A protein surface that mixes oily and charged side chains poses two chemical problems at once. A binder must cover the nonpolar groups closely enough to exclude water, yet any charged or polar group it buries along the way needs a new partner. The site considered here, on a DUF403 domain-containing protein from Pseudomonadota, is such a surface, built from helices and their connecting loops.

The target sequence is MNLRPIIAERVEHLCAAMGTALYQVQGVEEILAKYHSIAFKLSDSPTLQEINNEFDRNFSHTAGMLVGLLRNERGADDQIAKRLSEFVDERAWLVHKLRRTDYLSLRDESGFQAVMRRVAQLENECEQLIELFHSLLVEYFISLGTPREHIEKEHEKALREIYGE

The starting binder, a helical miniprotein of 88 residues, is MSDDDHDQLNRLLEELIEALSQSTNPEDRKEVKSLLKLVVALFIFYLDDLRTDDPLFKAFLRSIEEQVRAIKAKVRRDREAERRRRRR

Modelled complex:
Amino acid sequence: MNLRPIIAERVEHLCAAMGTALYQVQGVEEILAKYHSIAFKLSDSPTLQEINNEFDRNFSHTAGMLVGLLRNERGADDQIAKRLSEFVDERAWLVHKLRRTDYLSLRDESGFQAVMRRVAQLENECEQLIELFHSLLVEYFISLGTPREHIEKEHEKALREIYGE
Amino acid sequence: MSDDDHDQLNRLLEELIEALSQSTNPEDRKEVKSLLKLVVALFIFYLDDLRTDDPLFKAFLRSIEEQVRAIKAKVRRDREAERRRRRR
């Protein structure tokens, strides 16, 4: 059997999976930057300049900063900080290390499927992290003085207005 | 965020800045600052959101509108009470 067409097909599938995973990695970095800005940097007397500064931010190091901040706030064994530390490692693997394993794995079906699974697992973790930090932000907004029961009532009303009509 | 929602957040921000400038009671000032922080946080979170019909955002916006209305009235009442004490 000629392996060249098989390896070419595997490269195409791997690149497609890596592209989707990288897109979701960028989504995590965006919500982490918003969380960092809102939960840790926003002053007690915020200004319009803080809004404008958000447009120009570089998000590439936010996950690492949050690991330290969360451990300081929540304890050295904080599970969210541990999850973010693992995300940082998997992002580094996707971006910087995967290609070195690519040639060896593409010759073998078992190795190829293992790499594909690891990429898919990272994509799935990104979706879960985005959801987690979204709910952490919602909890933070409620903590700023909006009663939970009132928000839940208005949310149900808005859902009926948008989807029940 | 829709253009109407963006305009509403800007109006609420302006109203809170005005209420802060008029407040003399420390408790009123604390409440105004907390609402101001919430409005700015919502701006940061939703500013680049392409969705125009986020029901959770609308819930926060409606709740904040009610709270801003209430604190403006409270600031006005407390300022009038302070003025009456000074005239005696």
């Amino acid at each position: 059997m000629n392996l060249r067409p098989i390896i070419a097909e595997r490269v195409e599938h791997l690149c497609a999976a890596m592209g989707t995973a990288l897109y979701q990695v960028q989504g995590v970095e965006e919500i982490l930057a918003k969380y960092h800005s809102i939960a840790f940097k926003l002053s007690d007397s915020p200004t319009l300049q803080e809004i404008n500064n958000e447009f120009d931010r570089n998000f590439s190091h936010t996950a690492g900063m949050l690991v330290g901040l969360l451990r300081n706030e929540r304890g050295a064994d904080d599970q969210i900080a541990k999850r973010l530390s693992e995300f940082v490692d998997e992002r580094a693997w996707l971006v910087h290390k995967l290609r070195r394993t690519d040639y060896l794995s593409l010759r073998d079906e078992s190795g190829f499927q293992a790499v594909m699974r690891r990429v898919a697992q990272l994509e799935n973790e990104c979706e879960q992290l985005i959801e987690l930090f979204h709910s952490l932000l919602v909890e933070y907004f409620i903590s700023l003085g909006t009663p939970r029961e009132h928000i839940e009532k208005e949310h149900e009303k808005a859902l009926r207005e948008i989807y029940g009509e | 965020m829709s253009d109407d929602d963006h305009d509403q957040l800007n109006r609420l921000l302006e109203e809170l800045i005005e209420a802060l400038s008029q407040s003399t009671n420390p408790e009123d000032r604390k409440e105004v600052k907390s609402l101001l922080k919430l409005v700015v946080a919502l701006f940061i979170f939703y500013l680049d959101d392409l969705r125009t019909d986020d029901p959770l955002f609308k819930a926060f916006l409606r709740s904040i509108e009610e709270q801003v209305r209430a604190i403006k009235a409270k600031v006005r009442r407390d300022r009038e009470a302070e003025r009456r004490r000074r005239r005696r």

All structures and binding effects described here are computed predictions, not experimental measurements. Each mutant is made from the best design so far, called the parent, and is compared with it. Mutations always refer to the binder.

The first mutant is D48N. Binder D48 lies in the loop after helix 2 and forms a salt bridge with target K34. The prediction places D48N below the parent, which is retained. N48 finds no steady partner, and binder F45 stops packing against K34. Asparagine is about the size of aspartate but neutral, so the lost charge pair is the likely cause.

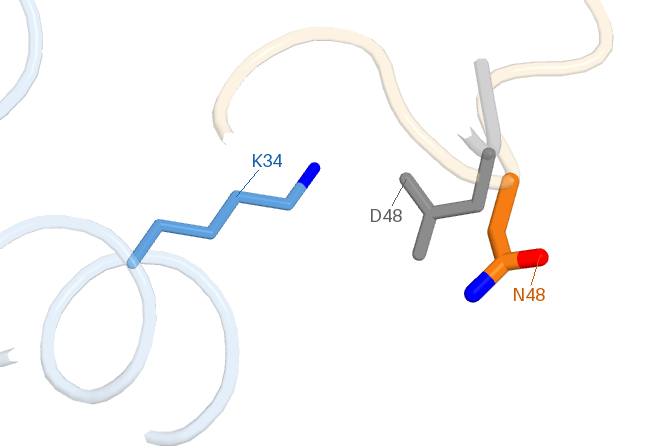
D48N beside target K34, with the old side chain in gray, the new one in orange and target residues in blue. Dashes in these pictures mark polar contacts in a single prediction; the text counts only contacts that most of the models share.

A41V+F45W enlarges two residues of helix 2. A41 touches target I38 and F141, while F45 lies against target I31, K34, H134, L137 and F141 and makes a backbone hydrogen bond to K34. The binder's predicted grip is greatly loosened, and the pair is discarded. The mutant cannot be placed reliably on the target. Crowding is plausible, though either substitution could be responsible.

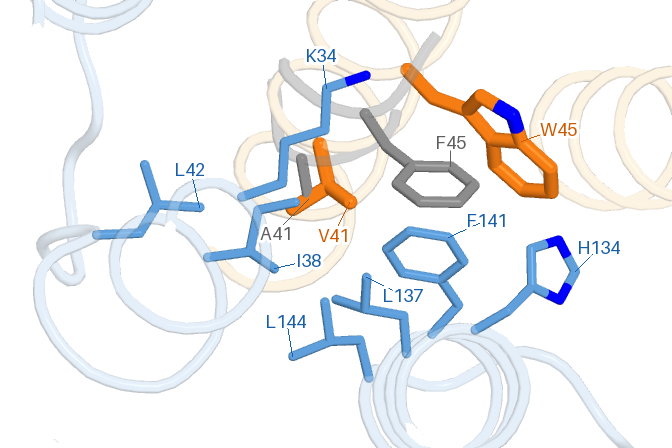
A41V+F45W laid onto the parent's pose, near target K34, I38, H134, L137 and F141.

L13F changes a leucine in helix 1 that rests on target L48. This variant shows improved predicted binding and becomes the parent. F13 touches the same leucine, so no new partner explains the gain. The broader aromatic ring may simply cover it more fully.

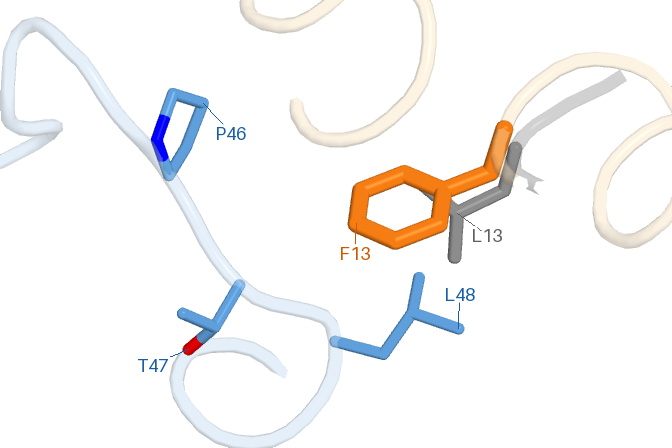
L13F with target P46, T47 and L48.

F43Q+I44L alters neighbors in helix 2, where F43 contacts target L48 and I51, and I44 contacts target I38 and I51. The combination is predicted to be unfavorable and is dropped. Q43 only grazes I51, L44 keeps both partners and adds target F55, and the salt bridge from binder D48 disappears. A polar amide is probably a poor cover for these aliphatic residues, but its effect cannot be separated from that of I44L.

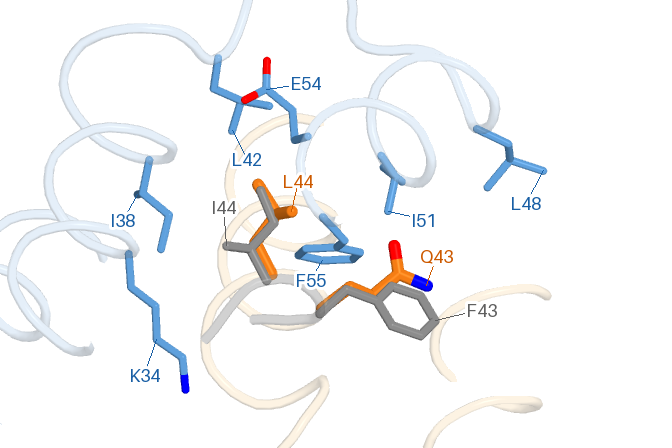
F43Q+I44L among target I38, L48, I51 and F55.

P55V+R62Q lies in helix 3. Binder P55 nestles against target H155, A158, L159 and I162, and R62 forms a salt bridge with target E161. The model ranks this mutant far below the parent, which stands. V55 reaches only H155 and A158, while Q62 gives up the salt bridge and merely brushes target E154. Lost packing and lost charge pairing could both contribute.

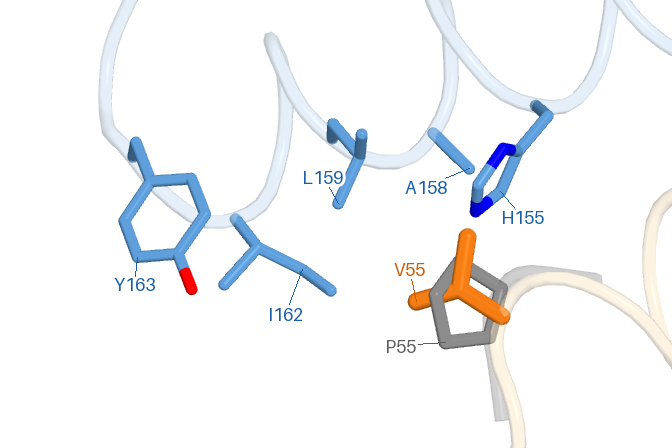
P55V, from P55V+R62Q, against target H155, A158, L159 and I162.

In K37H+S63D, the lysine of helix 2 starts out paired with target D44 and lying against P46 and L144, while the serine of helix 3 skims target T146, H150 and I151. The computed hold on the target is much weakened, and neither mutation is kept. Yet H37 gains a hydrogen bond to target Y140, and D63 bonds to T146 and H150. These additions apparently fail to repay the loss of the D44 salt bridge and of the bond from binder Q67 to T146. A carboxylate beside the nonpolar I151 may carry its own cost.

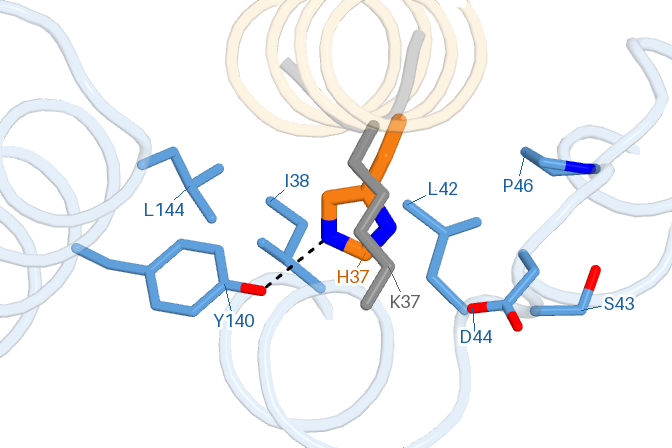
K37H, from K37H+S63D, near target L42, D44, P46, Y140 and L144.

F13Y+F60H makes two aromatic residues more polar. F13 sits on target L48, and F60, in helix 3, contacts target V138, F141 and I151. The variant shows sharply reduced predicted binding and is set aside. Y13 adds target T47, H60 loses V138, and the D48 salt bridge again breaks. Partly burying a hydroxyl or an imidazole could be costly, but the contacts do not identify which mutation matters.

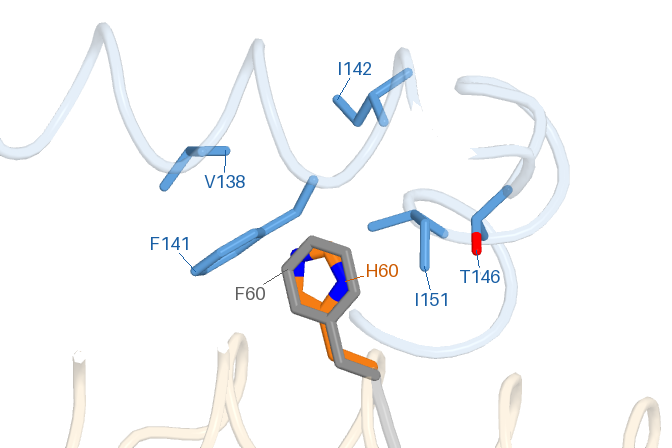
F60H, from F13Y+F60H, beside target V138, F141 and I151.

P55S+A59N changes the proline that meets target H155, A158, L159 and I162, along with an alanine that meets target I151, E154 and H155. The pair is computed to be strongly unfavorable and is rejected. No dependable bound arrangement emerges. Both replacements put polar groups where compact hydrocarbon lay against the target helix, which may spoil the fit.

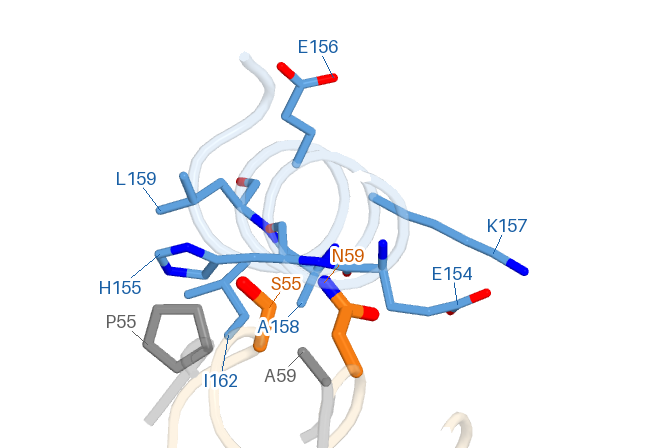
P55S+A59N laid onto the parent's pose, near target E154, H155, A158, L159 and I162.

P55V next appears alone, altering that same contact with target H155, A158, L159 and I162 while R62 stays in place. The prediction puts it far below the parent, with no trustworthy pose, and proline stays. This mutation is therefore damaging without R62Q. Since valine is also nonpolar, the position probably depends on proline's ring shape or its restraint of the backbone near the start of helix 3.

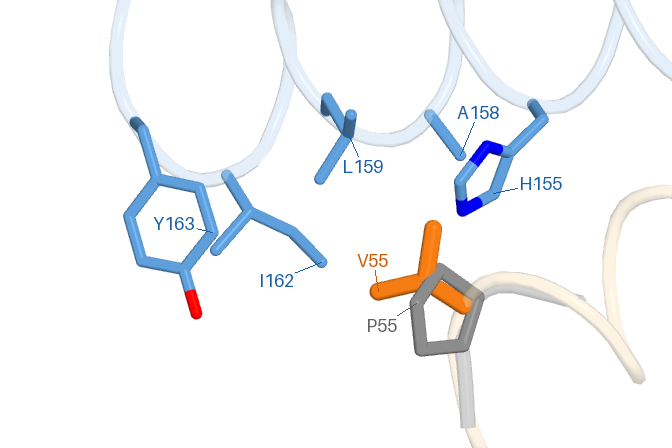
P55V alone, with target H155, A158, L159 and I162.

F13I+D48V replaces the ring on target L48 and the carboxylate paired with target K34. The modelled grip is greatly loosened, so the parent remains. I13 hardly reaches L48, and V48 lies against target K34 and F55 but cannot balance the lysine's charge. The result agrees with the earlier single mutants at both positions, although their shares here are unknown.

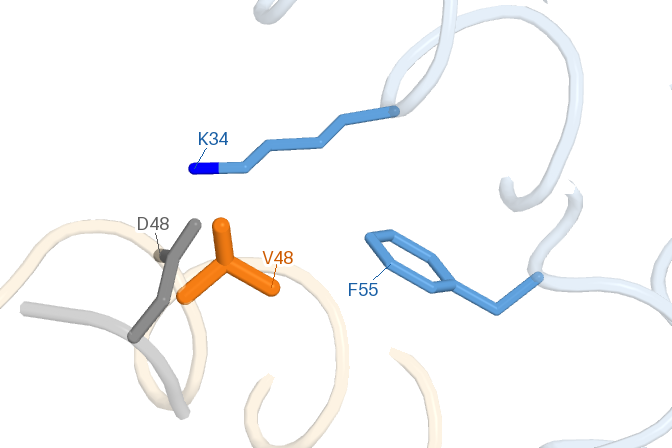
D48V, from F13I+D48V, beside target K34 and F55.

L38M+V40A returns to helix 2, where L38 touches target F141 and L144, and V40 touches target P46 and I51. The variant shows improved predicted binding, and both mutations pass into the new parent. M38 keeps the same partners, while A40, though smaller, adds target L42. Nearby contacts rearrange: binder F13 gains target T47, and binder A41 and F45 leave target F141. A flexible methionine and a shorter side chain may together let the helix settle more comfortably.

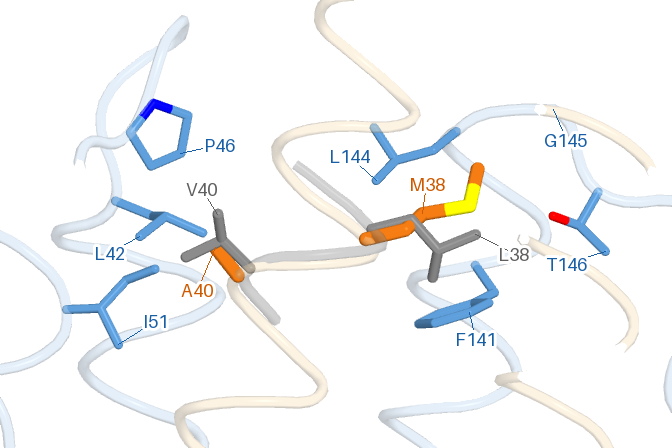
L38M+V40A with target L42, P46, I51, F141 and L144.

A41R changes an alanine that now contacts target I38 and Y140. It is predicted to be highly unfavorable and is not kept. The model finds no convincing complex. A long, charged side chain probably cannot fit a space suited to a methyl group, an interpretation also consistent with A41V+F45W.

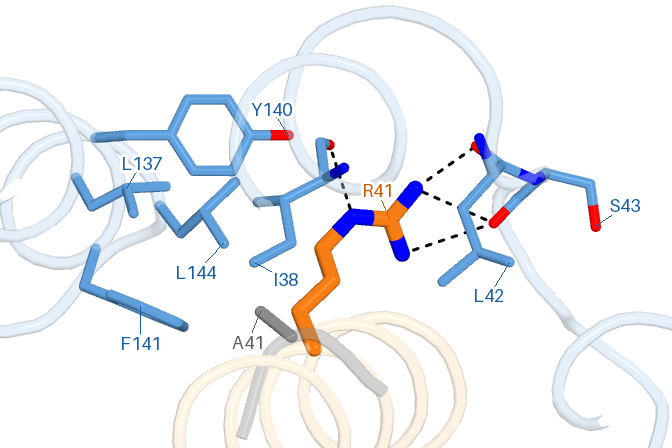
A41R amid target I38, L42, L137, Y140 and F141.

S34N+L36K lies early in helix 2, where S34 rests against target L144 and L36 only grazes target P46. The calculation places this mutant above the parent, which it replaces. N34 hydrogen bonds to the backbone of L144. K36 packs against P46 and bonds both to its backbone and to target S45. Loops often leave polar groups available, and these longer polar side chains seem able to reach them, though the gain belongs to the pair.

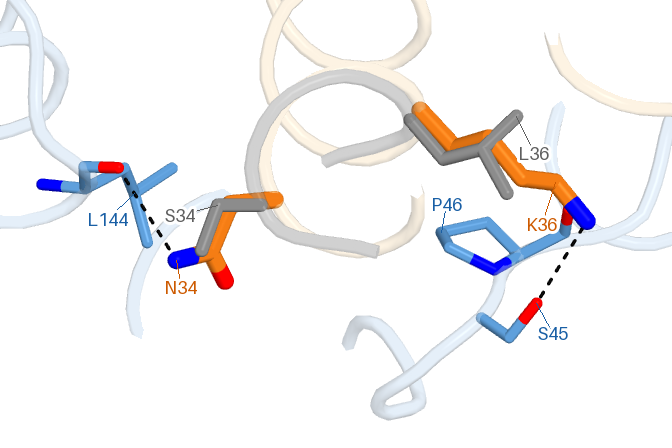
S34N+L36K with target S45, P46 and L144.

F43L+R51F changes a ring that now touches target I51 and a loop arginine in marginal contact with target Y163. The predicted grip stays about as it was, so the parent is kept. L43 still covers I51, and binder F51 has no lasting partner. A smaller hydrophobe seems adequate at position 43.

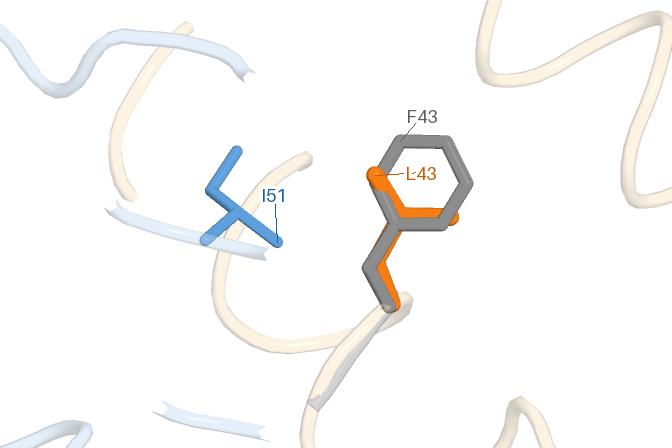
F43L, from F43L+R51F, beside target I51.

I44G+D53E removes a side chain lying against target K34, I38 and L42 and lengthens a loop aspartate that touches target I162. The variant shows greatly reduced predicted binding and is discarded. G44 and E53 make only glancing contacts, and binder K36 loses its hold on target P46. A gap beneath helix 2 is a plausible cause, although D53E may contribute.

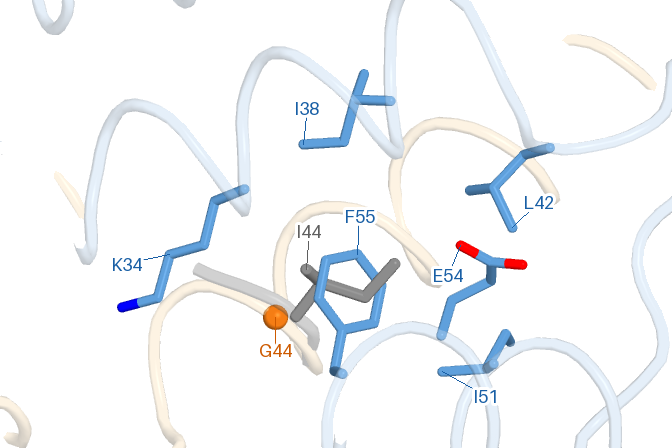
I44G, from I44G+D53E, near target K34, I38, L42 and F55.

D53N+F60Q alters the aspartate on target I162 and the ring that now contacts target L137, V138 and F141. The pair is predicted to be roughly neutral and is not adopted. N53 keeps its contact, whereas Q60 retains only F141. Meanwhile, binder Y46 gains target H134 and L137, and binder R51 pairs with target E131, perhaps in compensation. Thus F60 is not indispensable, and polarity at that position is not enough to explain F13Y+F60H.

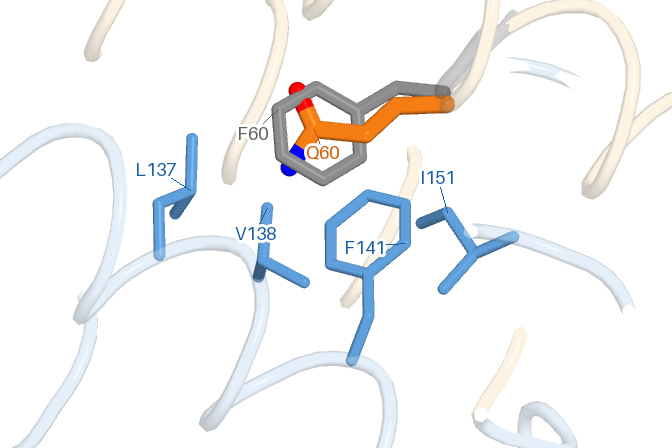
F60Q, from D53N+F60Q, with target L137, V138 and F141.

I44G is then made alone, changing the isoleucine against target K34, I38 and L42 while D53 is preserved. The prediction ranks it far below the parent, and isoleucine stays. G44 barely reaches target S37 and F55, and binder K33 and K36 lose packing against the target loop. This mutation suffices for a large loss, probably because glycine both leaves a cavity and favors helix formation poorly.

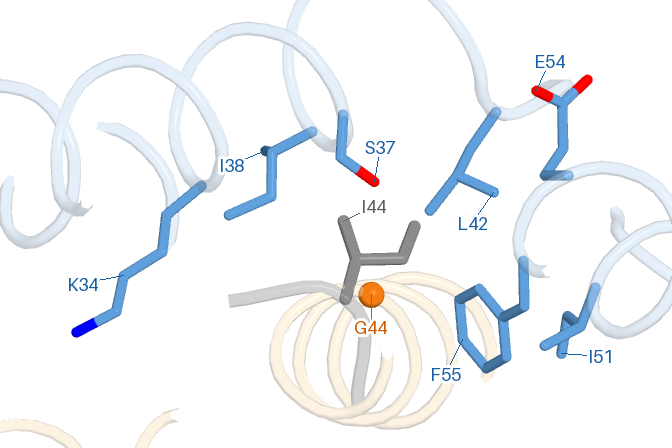
I44G alone, among target K34, S37, I38, L42 and F55.

L20F+L42I changes a leucine in helix 1 that skims target S45 and another in helix 2 that contacts target F141. The modelled grip is essentially unchanged, and the parent is retained. F20 makes no consistent contact, while I42 still meets F141. The first position appears peripheral, and the second seems to accept either isomer.

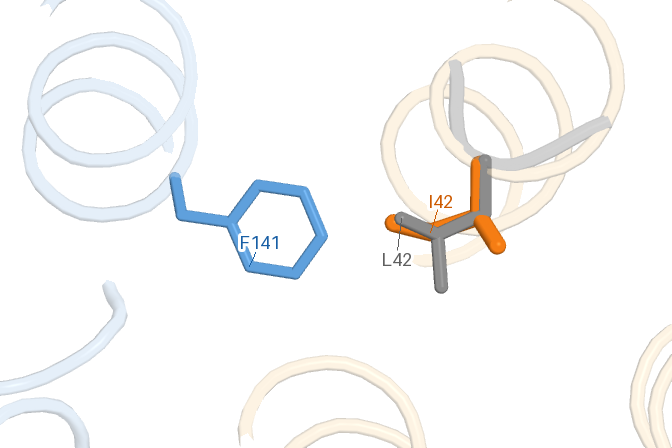
L42I, from L20F+L42I, beside target F141.

The best design overall carries L13F+S34N+L36K+L38M+V40A. It is predicted to bind far better than the starting design, and its interface is modelled with confidence.

Its sequence is MSDDDHDQLNRLFEELIEALSQSTNPEDRKEVKNLKKMVAALFIFYLDDLRTDDPLFKAFLRSIEEQVRAIKAKVRRDREAERRRRRR

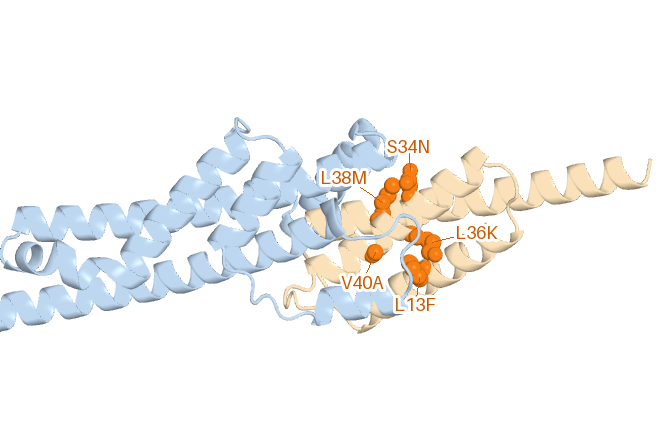
The final complex, with the target in pale blue, the binder in pale orange and the side chains that differ from the start as orange spheres.

The predictions favor a binder whose helix 2 fits closely against the target's nonpolar surface. On the binder, this means a small residue at 41, a substantial aliphatic side chain at 44, and retention of F45 against target I31, I38, H134 and L137. M38 with A40 is favored as a pair. On either side, phenylalanine at binder position 13 covers target L48, and proline at 55 fits against target A158, L159 and I162. Binder positions 42, 43 and 60 appear more accommodating, at least in the combinations tried.

Around this core, the predictions favor polar groups with specific partners: binder D48 for target K34, and binder N34 with K36 for the target loops at L144 and at S45 and P46. Binder K37 and R62 are best left in place, although each was changed only alongside another residue. The clearest changes to avoid are arginine at 41, glycine at 44, valine at 55 and loss of the negative charge at 48.